# Fitting a minibinder to a phage head-to-tail adaptor

How can a small protein grip a surface that mixes oily methionines and tryptophans with charged side chains and exposed backbone? Nonpolar groups favor burial, while polar groups need new partners when they give up water. Our target, a head-to-tail adaptor from Caudoviricetes, poses this problem across helices, strands and loops. Every structure and binding outcome here is a computational prediction, and none comes from an assay.

Target, possibly one domain of the protein: MTEQNPPLALTLTTSRPADAQEIDDLINGTGAMMWSWWSGWAKKTVDGVDGWEFAHDNADTEIEGAGDVTTWVSNQQIFDAAGRFIAEGRLQYDVKDVMTESIGYLDASDADVVLQYAVLGEAIFG

Starting binder, 69 residues: RRRYPSPREQLAYGVLNLLQAEEYLKNGGFEGVVQEPPSEEEVQRVLDRYSEEELREMYEELLERRRRR

Each trial mutates the parent, the best design so far. Residues belong to the binder unless marked as the target's.

## 1. E31N and P37Y

Loop residue E31 touches target K44 and hydrogen-bonds to target T45, while P37 rests on target S39 and W41. Is predicted binding tighter or looser after E31N and P37Y?

Looser, so the parent stays. The variant cannot be placed reliably on the target, leaving the cause open.

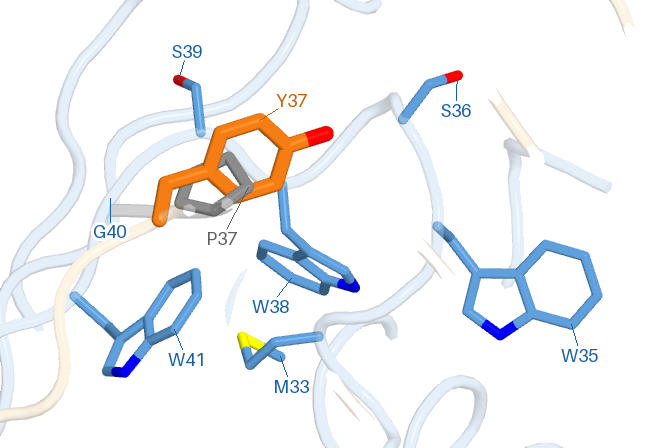
P37Y near target S39, G40 and W41, with the old side chain gray, the new one orange and target residues blue. Each close-up shows one of several predicted models, with close polar atoms joined by dashes; the text follows the consensus of the predictions, so the two can differ.

## 2. F30Y

Loop residue F30 only grazes target K43. Is predicted binding diminished in the F30Y variant?

No, it is enhanced, and this becomes the parent. Y30 hydrogen-bonds to target D24 and N28 and lies against target D24 and W52, while N17 gains contact with target W41. The added hydroxyl probably anchors the ring where polar and aromatic surfaces meet.

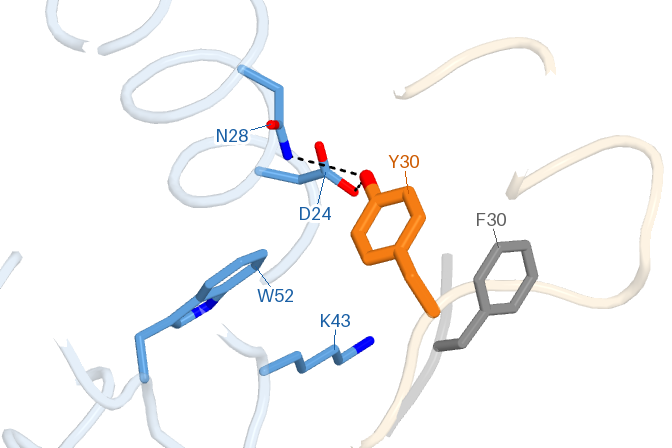
F30Y with target D24, N28, K43 and W52.

## 3. Q35Y

Loop residue Q35 hydrogen-bonds to target N28 and W41, also packing against that tryptophan and pairing with its backbone. Judge Q35Y: does computed binding drop?

Yes, steeply, and the mutation is discarded. No dependable pose emerges, but a bulky ring plausibly cannot reproduce the bonds of glutamine's slender amide.

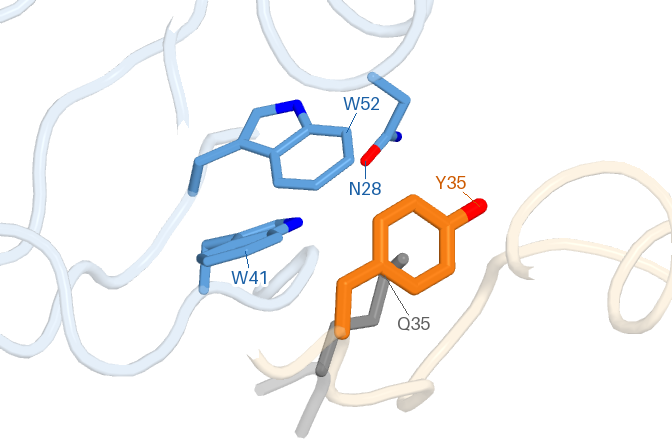
Q35Y with target N28, W41 and W52.

## 4. Y13Q and E31K

Y13, in helix 1, leans on target M34. E31 touches target K43 and hydrogen-bonds to target T45. What do you predict Y13Q and E31K do to target engagement?

Much weaker engagement is expected, so the parent stands. The pose is uncertain. Losing aromatic cover for methionine could hurt, as could bringing positive charge near the target's lysines.

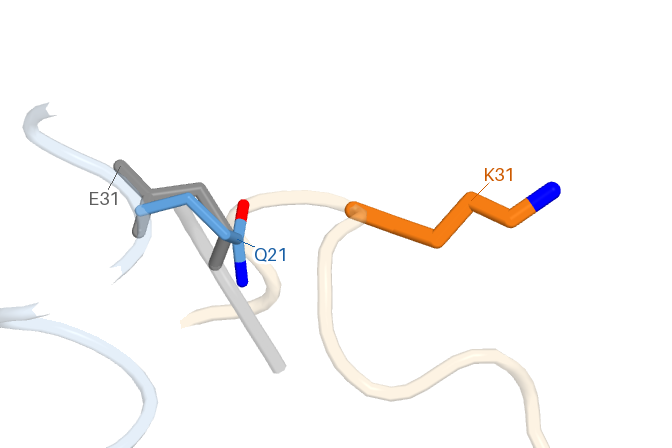
E31K with target Q21, the old binder overlaid on the new pose.

## 5. Y4H and E31K

Y4, in the opening loop, contacts target W35, and E31 meets target K43 and T45. Tighter or looser modelled binding after Y4H and E31K?

Looser, with no trustworthy pose, and neither is kept. Every variant replacing E31 has lost ground, but always alongside another mutation.

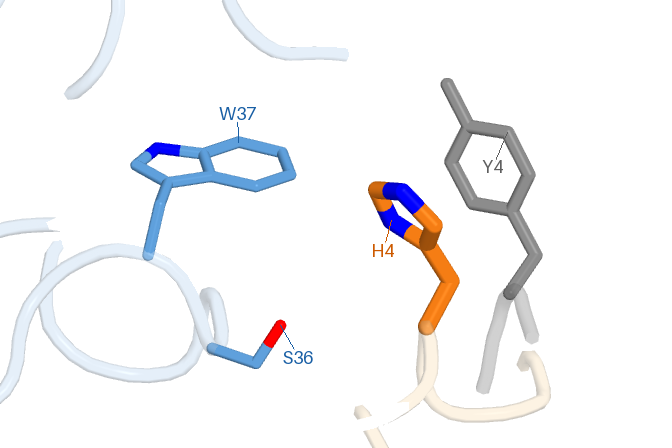
Y4H with target S36 and W37, the old binder overlaid on the new pose.

## 6. A21H and R69I

A21, in helix 1, sits against target N28, whereas terminal R69 has no lasting contact. Do A21H and R69I diminish predicted binding?

Yes, and the parent remains. Histidine may crowd a space suited to a methyl group, though the placement is too doubtful to confirm this.

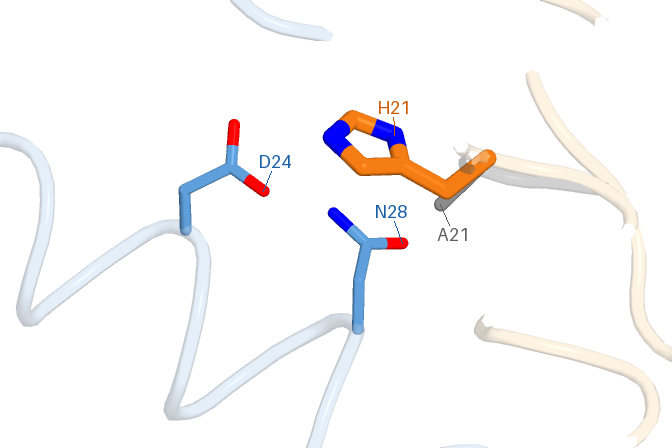
A21H with target D24 and N28.

## 7. R8K, N17A and V34T

In helix 1, R8 makes no steady contact and N17 touches target W41. Loop residue V34 brushes target W41 and A42. Judge R8K, N17A and V34T together: does computed binding drop?

Yes, sharply, and all are set aside. Without a reliable structure, we can only suspect that a shorter residue at 17 or a more polar one at 34 covers the tryptophan poorly.

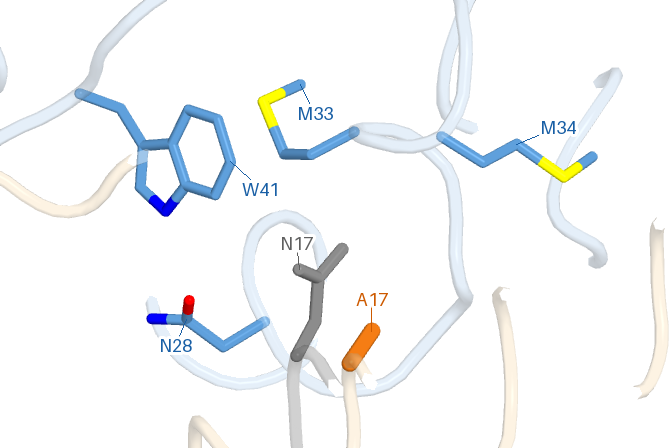
N17A with target N28, M33, M34 and W41.

## 8. L18I and R67Y

L18, in helix 1, covers target G29. R67, in helix 3, lies on target Y105 and hydrogen-bonds to the backbone of target G104. What consequence do you expect from L18I and R67Y?

Probably weaker engagement, by prediction, so neither stays. The geometry is unresolved, but isoleucine's branching may fit poorly, or tyrosine may miss arginine's backbone bond.

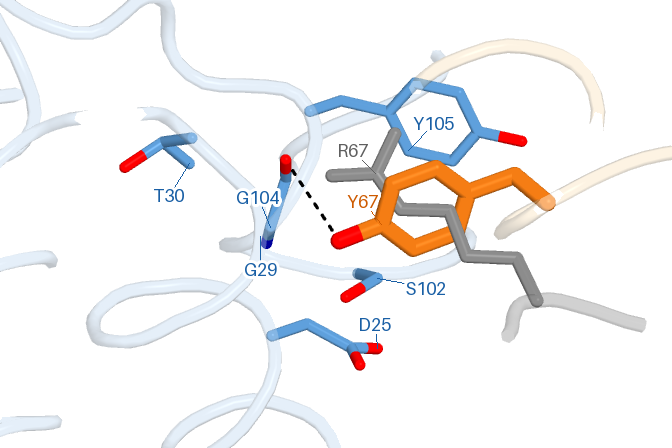
R67Y with target residues including G104 and Y105.

## 9. E36R

Loop residue E36 skims target S39 and W41. Tighter or looser predicted binding after E36R?

Neither, really, and the parent is retained. R36 only brushes target S39, G40 and W41, suggesting that charge matters little here.

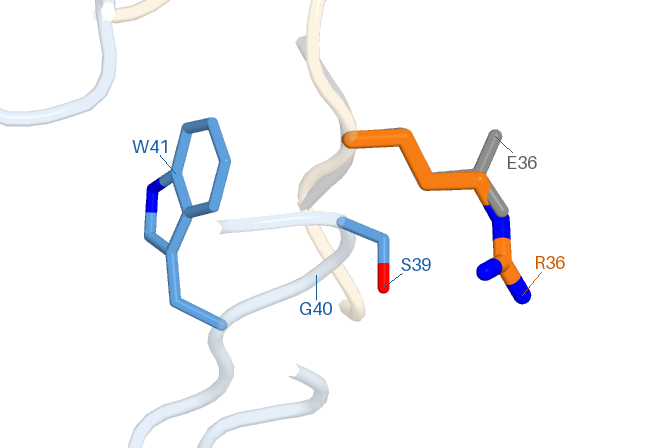
E36R with target S39, G40 and W41.

## 10. Y4V and R67Q

Y4 meets target W35, and R67 engages target G104 and Y105. Is modelled binding diminished with Y4V and R67Q?

Yes, diminished, so both are dropped. No pose is convincing, although each mutation shortens a side chain beside a target aromatic ring and could cost packing.

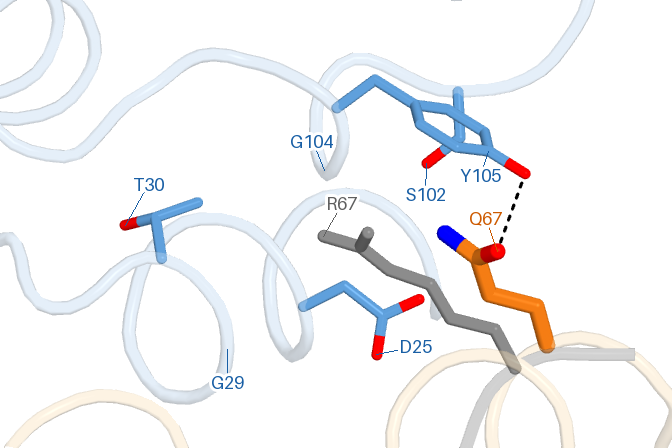
R67Q with target residues including G104 and Y105.

## 11. E36V and L63K

E36 lightly touches target S39 and W41, while L63, in helix 3, rests on target G29. Judge E36V with L63K: does predicted binding drop?

No, it climbs, and both carry forward. V36 stays peripheral and K63 merely grazes target G29. Hydrogen bonds from Y30, E31 and G32 to target D24, T45 and K43, respectively, are lost. These contacts do not explain the gain.

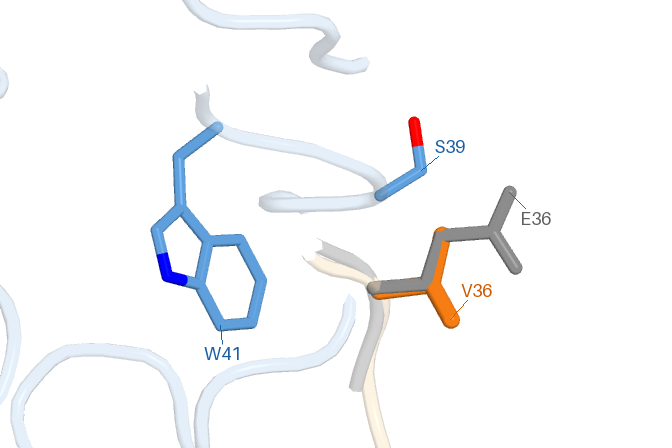
E36V with target S39 and W41.

## 12. V36R and P37A

V36 brushes target S39 and W41, and P37 packs against both. How do you expect V36R and P37A to affect engagement?

The prediction is weaker engagement, leaving the parent in place. R36 makes only glancing contacts. A37 pairs with the backbone of target S39 but loses target W41. Unlike proline, alanine has a backbone NH to donate, yet the new bond may not repay lost packing and rigidity here.

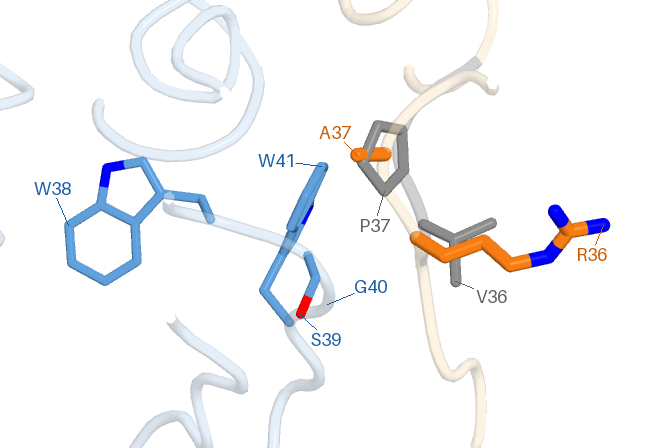
P37A and V36R with target W38, S39, G40 and W41.

## 13. P5L, N17V and P37A

Loop residue P5 rests on target W35, N17 now only grazes target M33, M34 and W41, and P37 contacts target S39 and W41. Tighter or looser computed binding after P5L, N17V and P37A?

Tighter, and all three join the parent. V17 nestles against target M33 and W41, and A37 again pairs with target S39. L5 skims target M34 and S36. R1, R2 and R3 gain hydrogen bonds to target S36, while Y4 leaves target W35. Valine plausibly suits its oily neighbors, but its contribution is not isolated.

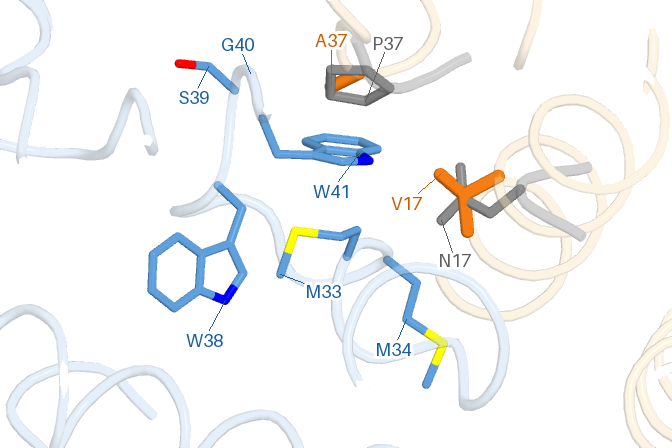
P37A and N17V with target residues including M33, S39 and W41.

## 14. Y13V and G14F

In helix 1, Y13 lies against target M34 and G14 just reaches it. Do Y13V and G14F diminish predicted binding?

Yes, greatly, and neither is kept. Both new residues contact target M34, F14 adds target G31, and R66 gains a salt bridge to target D24. However, R2 and R3 lose their bonds to target S36, and R3 its salt bridge to target D57. A ring replacing glycine may wedge the binder out of position.

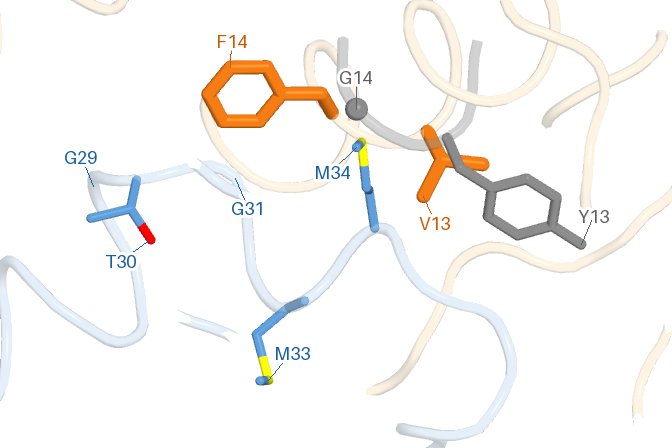
G14F and Y13V with target residues including G31 and M34.

## 15. Q35N, V36M and Y59F

Q35 bonds to target N28 and W41, and V36 skims target S39 through W41. Y59, in helix 3, hydrogen-bonds to the backbone of target T30. Judge Q35N, V36M and Y59F: does modelled binding drop?

Yes, heavily, so the parent stays. N35 keeps target W41 but loses target N28, and M36 remains peripheral. F59 trades its hydrogen bond for contact with target G31 and M34, while R66 loses packing against target D25. The shorter amide or missing hydroxyl may be responsible.

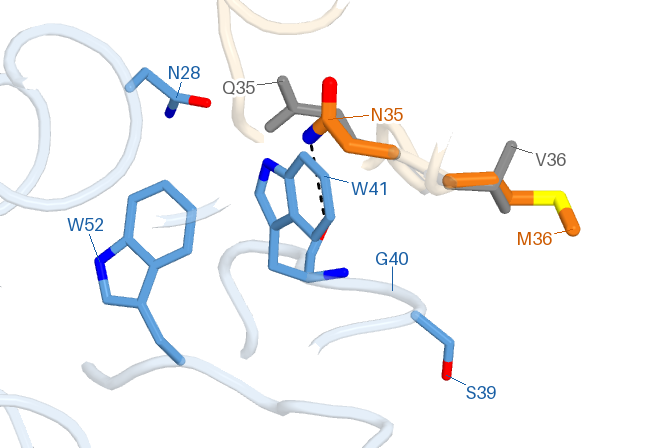
Q35N and V36M with target residues including N28 and W41.

## 16. V36R and R66M

V36 grazes target S39 through W41. R66, in helix 3, covers target G29, forms a salt bridge with target D25 and bonds to the backbone of target N28. What do you predict for engagement after V36R and R66M?

Stronger engagement is expected, and both are adopted. R36 stays marginal, and M66 retains only target G29. Y24 gains target N28, and the binder's G29 and E31 engage target K43, although L18 and Y30 lose some packing. Methionine may be cheaper to bury against glycine than charged arginine, but the cause is unsettled.

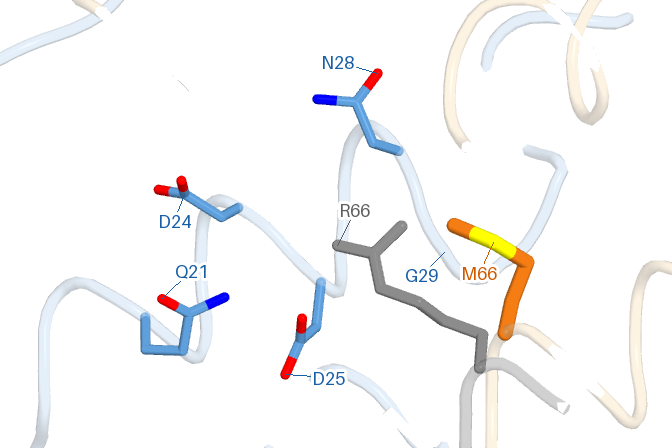
R66M with target Q21, D24, D25, N28 and G29.

## 17. L5V and Y24V

L5 brushes target S36, and Y24, in helix 1, leans on target N28. Tighter or looser predicted binding after L5V and Y24V?

Tighter, and both are kept. Neither valine holds a steady contact, but L18 regains target G29 and Y30 regains target D24 and N28. Some loop contacts with target K43 through T45 disappear. Removing the bulky Y24 may let Y30 settle back, though L5V could also contribute.

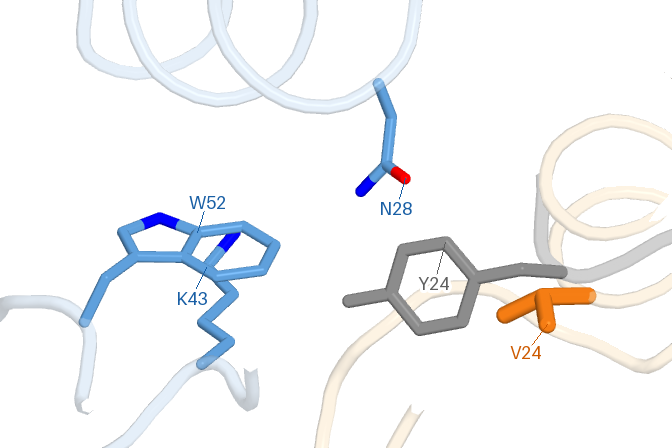
Y24V with target N28, K43 and W52.

## What this target wants

The best design comes from trial 17, with far better predicted binding than the start. It carries P5V, N17V, Y24V, F30Y, E36R, P37A, L63K and R66M.

Final binder: RRRYVSPREQLAYGVLVLLQAEEVLKNGGYEGVVQRAPSEEEVQRVLDRYSEEELREMYEELKERMRRR

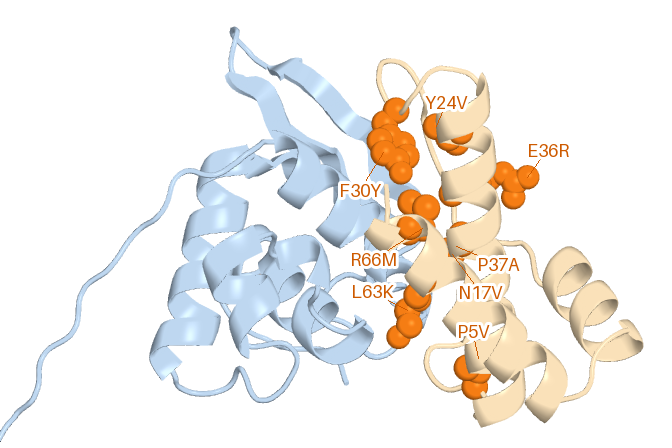
The final complex, with the target pale blue, the binder pale orange and side chains that differ from the start as orange spheres.

The predictions most clearly favor tyrosine at 30, beside target D24, N28 and W52, and glutamine at 35, linking target N28 and W41. Single mutations support both.

Combined mutations suggest the remaining preferences: nonpolar cover for target M33, M34 and W41 from Y13, V17 and Y59, and for target G29 from L18 and M66. Q10, A37 and R67 add hydrogen bonds to the target's backbone at M34, S39 and Y105. Position 36 accepts varied chemistry.

The predictions disfavor tyrosine at 35 and, less certainly, shortening Q35, adding bulk at G14 or A21, or replacing Y13, E31 or R67. Overall, they favor close nonpolar packing bordered by well-placed hydrogen bonds, with small residues where helix 1 approaches the target.